# A nanobody against a bacterial LysR family regulator

One leucine stands out in this binding site. Most of the residues around it belong to helices, but it lies on a short strand, where it offers a partner both a greasy side chain and a backbone free to make hydrogen bonds. It belongs to our target, a bacterial LysR family transcriptional regulator, of which the chain shown may be a single domain. The binder is a nanobody, and every structure and binding outcome here comes from prediction, with nothing measured.

Target sequence: MELRHLKYFVTVAEELSFSRAAVRLDISQPTLSRQIKNLEDELNVVLFLRQSDGLILTEGGKFFLEQSKRYFTSQSCRRANPQGSLH

Starting nanobody: QVQLVESGGGSVQAGGSLRLSCAASGQTSDIFRMGWFRQAPGKEREGVAALFTILGTPYYADSVKGRFTVSLDNAKNTVYLQMNSLKPEDTALYYCAAKGWVPTPDGGYTNEYYWGQGTQVTVSA

Predicted complex (target, then binder):
Amino acid sequence: MELRHLKYFVTVAEELSFSRAAVRLDISQPTLSRQIKNLEDELNVVLFLRQSDGLILTEGGKFFLEQSKRYFTSQSCRRANPQGSLH
Amino acid sequence: QVQLVESGGGSVQAGGSLRLSCAASGQTSDIFRMGWFRQAPGKEREGVAALFTILGTPYYADSVKGRFTVSLDNAKNTVYLQMNSLKPEDTALYYCAAKGWVPTPDGGYTNEYYWGQGTQVTVSA
């Protein structure tokens, strides 16, 4: 699981929209949607539910989001000392 | 439930600076975006600057780029707006806003805005 995929997931969770998230990420919506599906398959967890009026974050998605937040907070703290900060 | 409290508004001459603060309290762990909107008399409320709290990416309205800086102190759950080179057209009521994930009745999470009461910024010629 690559850092790029965590960034994609967090961006979709913030926008609750593949199209708006794709704009923020400067990638195509089909590419973003495929990458999120691949992540869901790797985790064996549904992260988002598509509804007629938008996207919602599932309970599994919220749990994975909290783990992702801890990762990015750790990386931000370790930018001042880059040695050993990529774990 | 999140409460937002702004401070730092006031009056300043054109070319001057002000720093706004907004402290968040309550269930702040679900906030993923904090920022500032403004509303001048007779105008629609507009976005000024925002920060996504997880990735740290800032966003600015074109009218304030290069003059305003948004920043966040995660330990204090406080967002700041440093406003430099102020112009009379920056005169407005400035609102702190936060966006967070909230549970739905069907299980899962959507998002919701929270708003402060506003702080007045007045820039005289």

Residues are numbered sequentially along each chain, not by an antibody scheme. The leucine is the target's L57, and it pairs backbone to backbone with Y109 in the nanobody's CDR3 loop. Nearby, the binder's W101 lies against the target's A13, E14, L57 and L65. CDR2 covers the target's V10, F72 and R24, while D30 in CDR1 forms a salt bridge with the target's K62.

Every edit is to the binder. Each mutant is compared with the parent sequence, meaning the best design so far.

## CDR2 and CDR3 on the helical face

The first mutant combines I54F and Y59F in CDR2. I54 packs against the target's V10, K69 and F72, and Y59 against its R24. The predicted verdict is a severely impaired binder. F54 keeps the same neighbours, while F59 leaves R24 and only grazes the target's L86, and the binder's W101 picks up the target's K62. A rigid ring may fit poorly where isoleucine sat, or the loss of the tyrosine hydroxyl may matter; this mutant cannot separate the two.

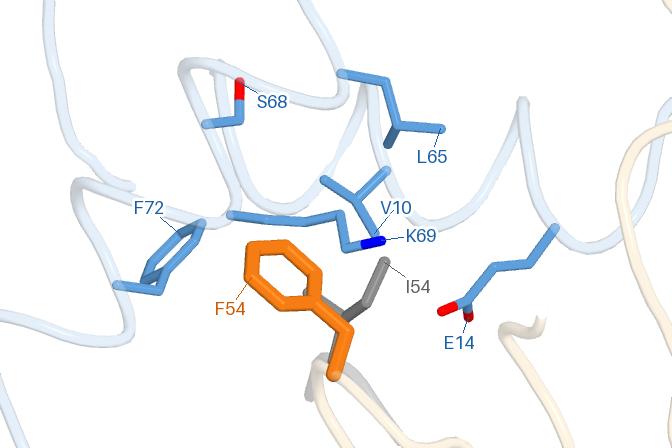
The I54F edit near the target's V10, K69 and F72, with the old side chain gray, the new one orange and target residues blue. Each close-up shows one of several predicted models, with close polar atoms joined by dashes; the text follows the consensus of the predictions, so the two can differ.

N111I changes a CDR3 asparagine that rests on the target's L16, in a loop. With this edit present, the binder's hold is predicted to tighten. I111 also rests on L16, and the binding pose shifts. A leucine side chain offers an amide no hydrogen bonds, so a hydrocarbon is probably the better match. N111I enters the parent sequence.

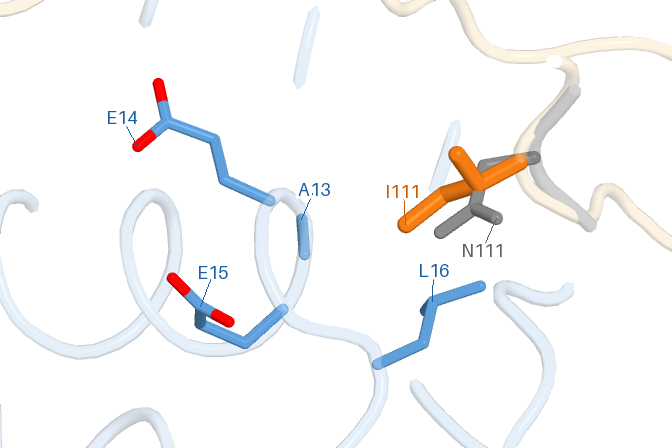
N111I beside the target's A13, E14, E15 and L16.

W101Y and G107E come together in CDR3. W101 hydrogen-bonds to the backbone of the target's A13 and packs on A13, E14, L57 and L65, whereas G107 just brushes the target's E59. Per the model, the pair probably impairs recognition severely. Y101 keeps the hydrogen bond but trades E14 for K62, and E107 grazes the target's I56. The pose shifts, with the binder's I54 reaching L65 and its Y109 no longer packing on L57. The smaller ring may fill the tryptophan's space poorly, and a new acid near E59 may be repelled, but neither edit is tested alone.

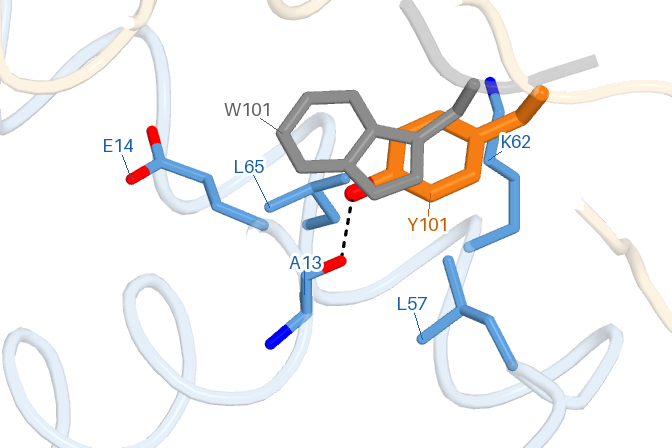
W101Y among the target's A13, E14, L57, K62 and L65.

P103R replaces a CDR3 proline that has no steady contact with the target. Predicted binding stays put. R103 does form a salt bridge with the target's E59, but an exposed ion pair often earns little more than it costs in lost hydration and side-chain freedom, which may be the case here. The parent keeps its proline.

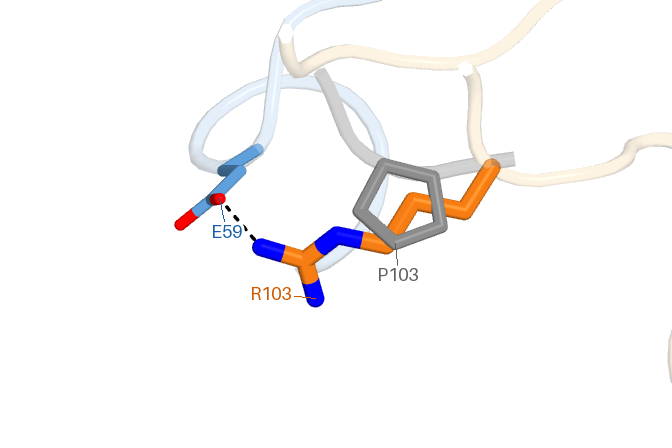
P103R with the target's E59.

L55H in CDR2 is paired with Y109W in CDR3. The binder's L55 packs on the target's V10 and F72, while Y109 bonds to the backbone of L57 and lies against L57, E59 and K62. This variant shows a large loss in computed affinity. The model cannot place it on the target with confidence, so there are no new contacts to read. A polar histidine could be unwelcome on a greasy patch, or the tryptophan could be too large.

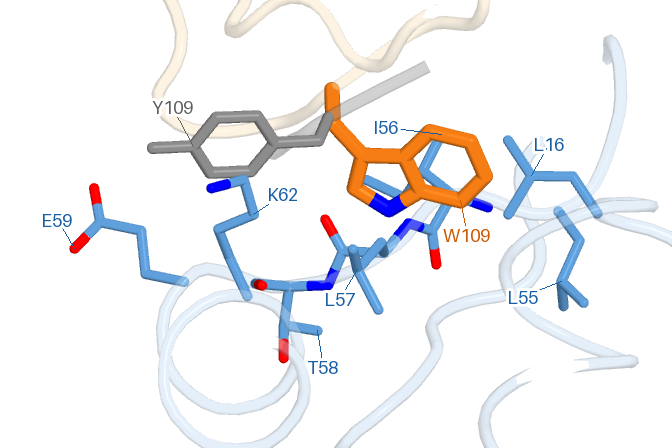
Y109W near the target's L57, E59 and K62, with the mutant laid onto its parent's pose.

## The target's tail and the edges of the site

P58T alters a CDR2 proline with no lasting target contact. The verdict, as modelled, is an improved binder. T58 itself only skims the target's N81, but the binder's T57 now packs on N81, and its R33 hydrogen-bonds to the backbone of S85 and H87 in the target's C-terminal tail. The effect looks indirect: removing the proline ring may let CDR2 settle differently. P58T joins N111I in the parent.

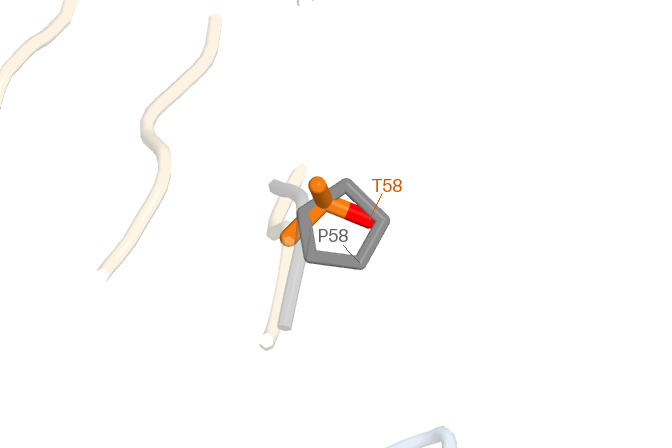
P58T, with no target residue close enough to be drawn.

The next mutant carries R33N in CDR1 and G107N in CDR3. R33 hydrogen-bonds to the backbone of the target's S85, L86 and H87, and G107 lightly touches its E59. With both edits present, the hold is expected to loosen drastically. No reliable pose emerges. Asparagine lacks the reach and charge of arginine and is less flexible in its backbone than glycine, so either edit could be responsible.

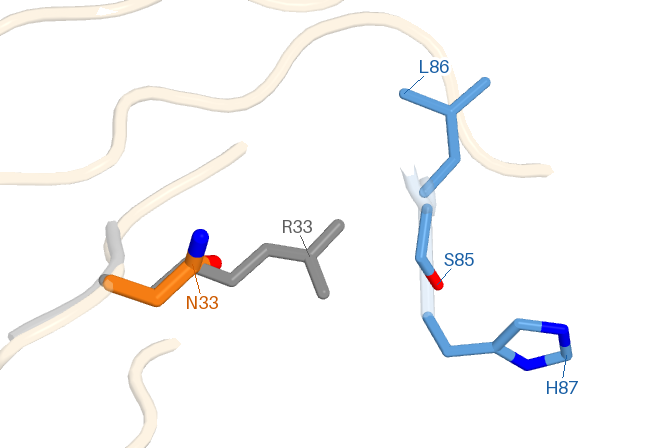
R33N near the target's S85, L86 and H87, with the mutant superimposed on the parent's pose.

G107F puts a large ring on that same glycine at the edge of the target's E59. According to the model, recognition probably remains intact. F107 merely grazes the target's T58 and E59, which suggests that the position has room to spare and little to grip. The binder's R33 loses its bonds to S85 and H87, and its T57 leaves N81, without evident cost. The edit is not kept.

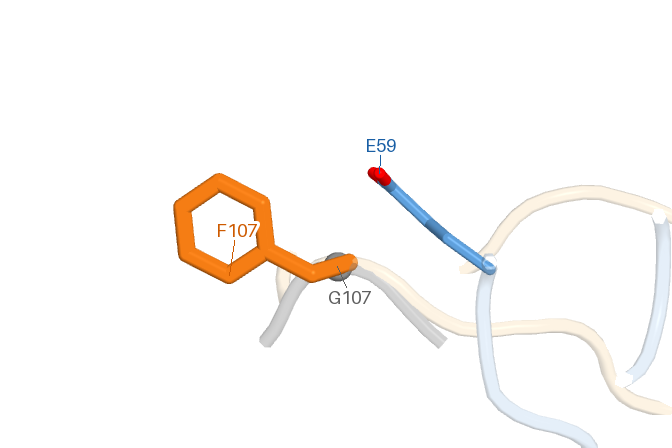
G107F next to the target's E59.

R33N now appears alone, replacing the arginine that reaches the backbone of the target's tail. Predicted binding goes down sharply. Again the model finds no convincing placement, so this edit is enough to account for the result with G107N. The tail contacts do not fully explain it, since the G107F mutant sheds some of them harmlessly. Arginine may also support the binder's own loops, or supply a useful positive charge.

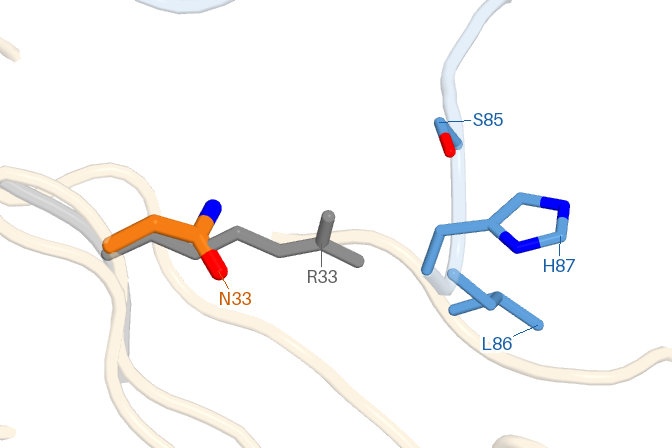
R33N on its own, overlaid on the parent's pose, with the target's S85, L86 and H87.

## CDR3 beside the strand

G108I changes a glycine that passes lightly over the target's I56, L57, T58 and E59. Against the target, the variant suffers a large predicted loss in affinity. I108 packs on I56, the binder's W101 gains packing on L57, and its G107 makes a backbone hydrogen bond with E59. Farther away, though, the binder's L55 loses the target's K7 and I111 loses E15. A branched side chain so close to the strand probably reshapes the loop and disturbs the wider fit.

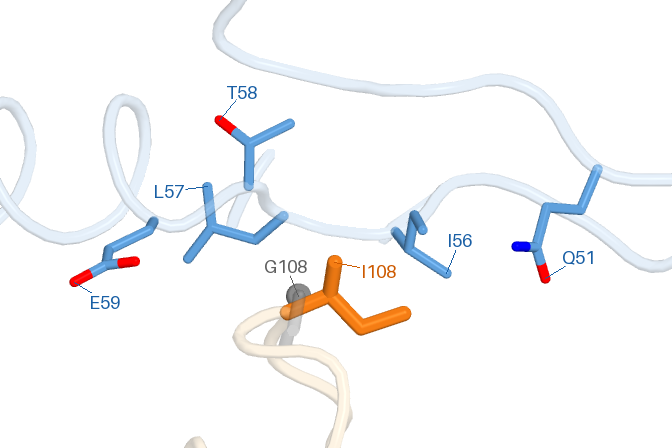
G108I alongside the target's I56, L57, T58 and E59.

Y109T shortens the tyrosine that pairs with the backbone of the target's L57 and packs on L57 and K62. The computed verdict is an impaired binder. T109 retains both the bond and the packing with L57 but no longer reaches K62. The pose shifts: the binder's D30 gains a salt bridge with the target's K69, while the tail contacts at N81, S85 and H87 are lost. Backbone pairing alone seems insufficient without the broad ring.

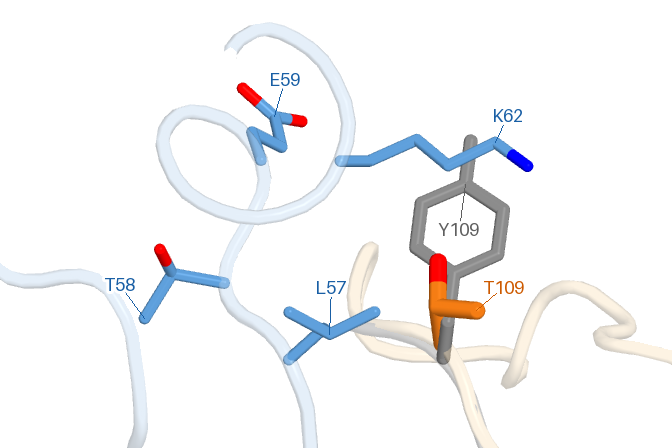
Y109T with the target's L57, T58, E59 and K62.

T110S removes a methyl group from a CDR3 threonine in glancing contact with the target's L16. With this edit, the modelled hold stays as it was. Serine touches L16 just as lightly, so the methyl probably contributes little. The parent is unchanged.

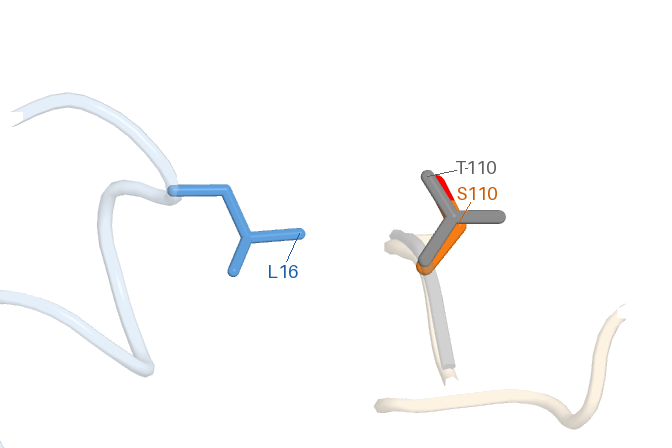
T110S near the target's L16.

## CDR2 and the rim of the site

T53R introduces a long, charged side chain at a CDR2 position that makes no consistent target contact. Per the model, it probably leaves recognition intact. R53 finds no partner either, and the binder's R33 loses its bond to the target's S85 without apparent harm. A charge with nothing to pair with presumably adds little, and T53 stays.

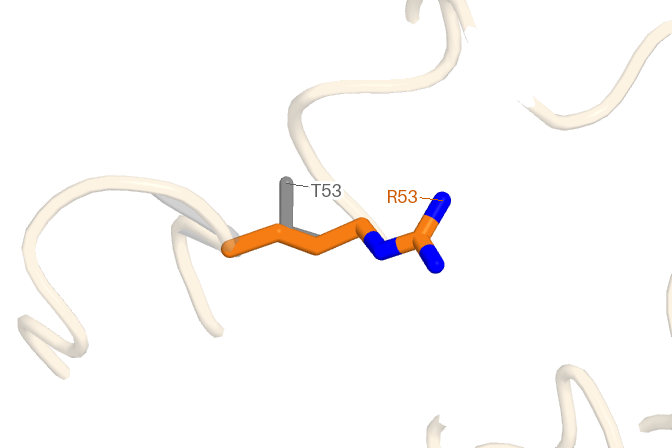
T53R, where no target residue lies near enough to be shown.

Back in CDR3, G107A adds a methyl to the glycine that brushes the target's E59. Binding is predicted to stay where it is. A107 now packs on E59, while the binder's R33 lets go of the target's S85, and its T57 and Y59 let go of N81. As with phenylalanine, the position appears to accept a side chain without profiting from it, and the parent retains glycine.

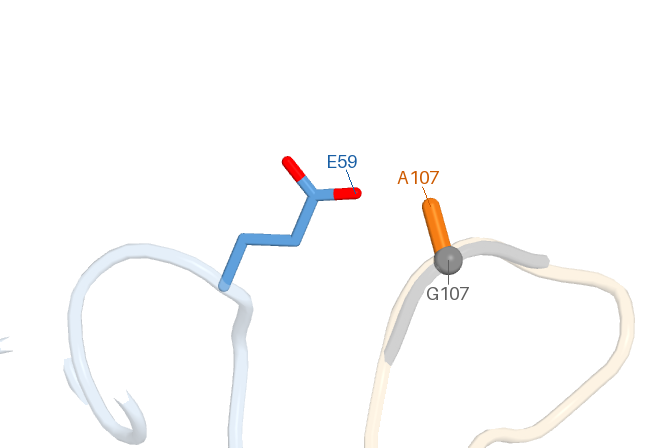
G107A beside the target's E59.

F52Y and T57E both lie in CDR2. F52 packs against the target's E14 and R24, and T57 against its N81. This variant shows a gain in predicted affinity. Y52 keeps the same partners, while E57 forms a salt bridge with R24, and the binder's Y59 loses a hydrogen bond to N81. Pairing an acid with an arginine already flanked by a ring is a plausible source of the gain, but the added hydroxyl may also suit these charged surroundings, so neither edit can take the credit. Both pass into the parent.

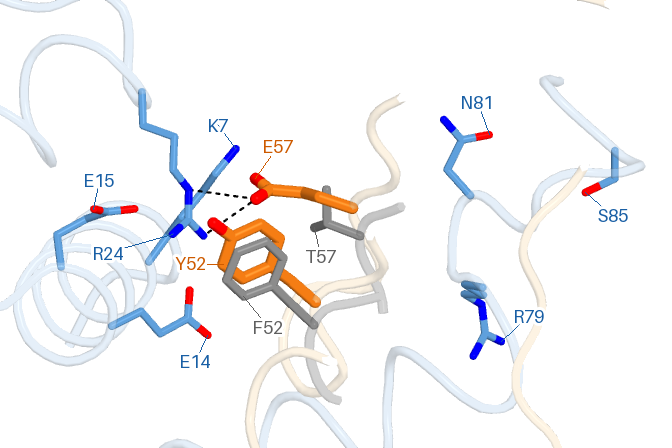
F52Y and T57E, with target residues including K7, E14, R24 and N81.

## The backbone pairing at the target's L57

Y109P replaces the tyrosine that, in this parent, bonds to the backbone of the target's L57 and packs on L57, E59 and K62. The predicted verdict is a weaker binder. P109 keeps only its packing on L57, and the binder's D30 loses its salt bridge with K62. New contacts, from the binder's E57 to the target's K7 and from W101 to K69, do not compensate. Proline has neither a backbone NH nor an aromatic face, and both absences probably matter.

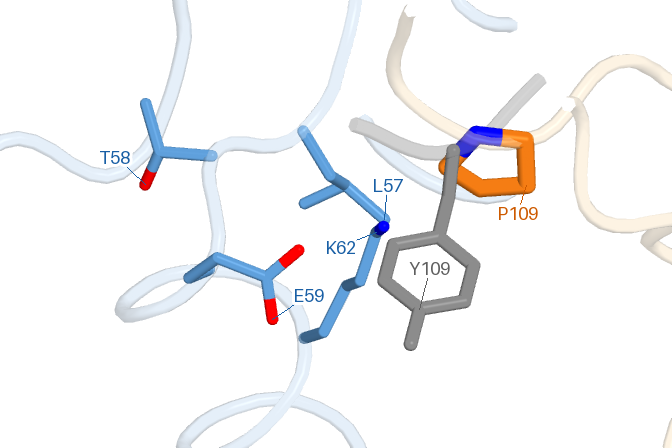
Y109P against the target's L57, T58, E59 and K62.

Y109V puts a small, branched hydrocarbon in place of the same ring over L57, E59 and K62. With valine present, the hold is expected to loosen. V109 packs on L57 and K62, but the backbone bond is gone. The binder's D30 switches from the target's K62 to K69, and the backbone of G107 bonds to K62. Being hydrophobic is apparently not enough at this position.

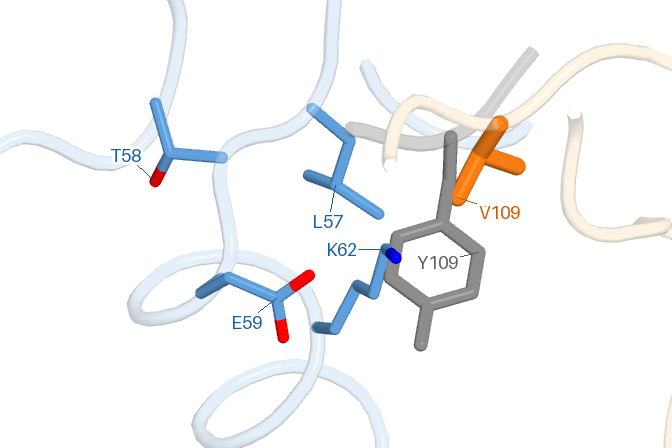
Y109V with the target's L57, E59 and K62.

Y109W, this time alone, enlarges the ring at the L57 pairing. The model indicates that recognition is probably preserved. W109 keeps the backbone bond and packs on the target's L57 and K62, and the binder's D30 adds a salt bridge with K69. A second kind of aromatic ring thus seems able to do the job. This points to L55H as the likely problem in the earlier double mutant, although the parent has changed since then. Tyrosine stays.

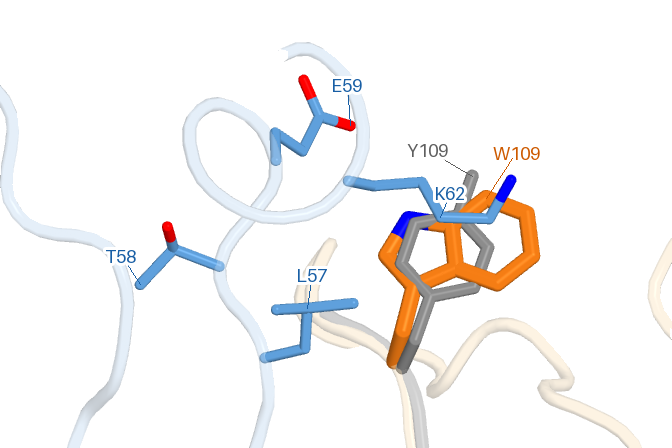
Y109W alone, beside the target's L57, T58, E59 and K62.

Y109D places an acid where the tyrosine meets the target's L57, E59 and K62. Computed binding goes down. Yet D109 keeps the backbone bond, packs on L57 and K62, and adds a salt bridge with K62. The ion pair probably cannot repay the loss of the ring's surface, particularly with the target's acidic E59 nearby. Of the residues tried here, only tryptophan matches tyrosine.

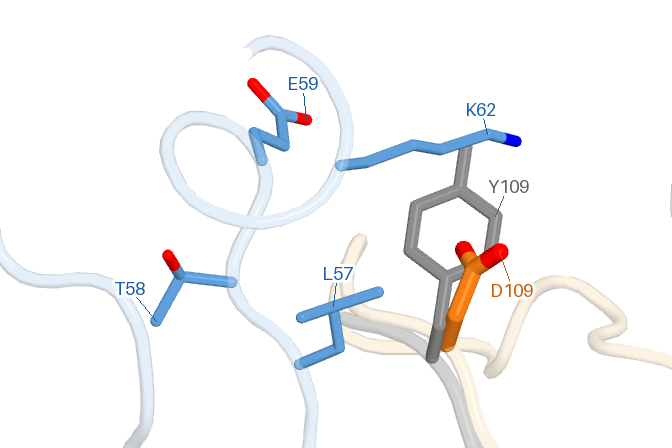
Y109D near the target's L57, E59 and K62.

## The whole interface

The best design overall carries F52Y, T57E, P58T and N111I. It is predicted to bind far better than the starting nanobody, and its modelled interface is confident.

Final sequence: QVQLVESGGGSVQAGGSLRLSCAASGQTSDIFRMGWFRQAPGKEREGVAALYTILGETYYADSVKGRFTVSLDNAKNTVYLQMNSLKPEDTALYYCAAKGWVPTPDGGYTIEYYWGQGTQVTVSA

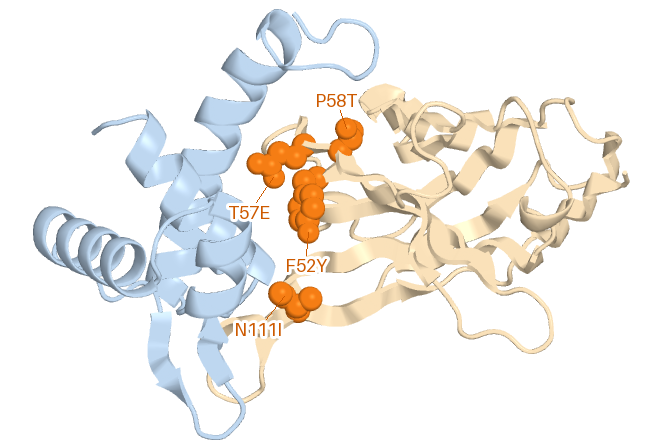
The whole final complex, with the target pale blue, the binder pale orange and the side chains that differ from the start as orange spheres.

At the target's strand, the predictions favor an aromatic residue at binder position 109, pairing with the backbone of L57 and covering L57 and K62, with glycine before it at 108. They favor hydrophobic I111 against the target's L16. On the helices, the best design keeps W101 over A13, E14 and L65, and aliphatic I54 and L55 over V10 and F72, although those positions were changed only in double mutants. CDR1 contributes F32 against the target's E14, D30 paired with K62, and a backbone bond from S29 to K69.

Around the target's R24, the predictions favor the combination of Y52 and acidic E57, with threonine preferred to proline at binder position 58. They also favor keeping the binder's R33, even though its contacts with the tail come and go. The edits tried singly at binder positions 53, 103, 107 and 110 make little predicted difference. The changes to avoid are a small or acidic residue at 109, a bulky branch at 108, asparagine at 33 and, less certainly, histidine at 55.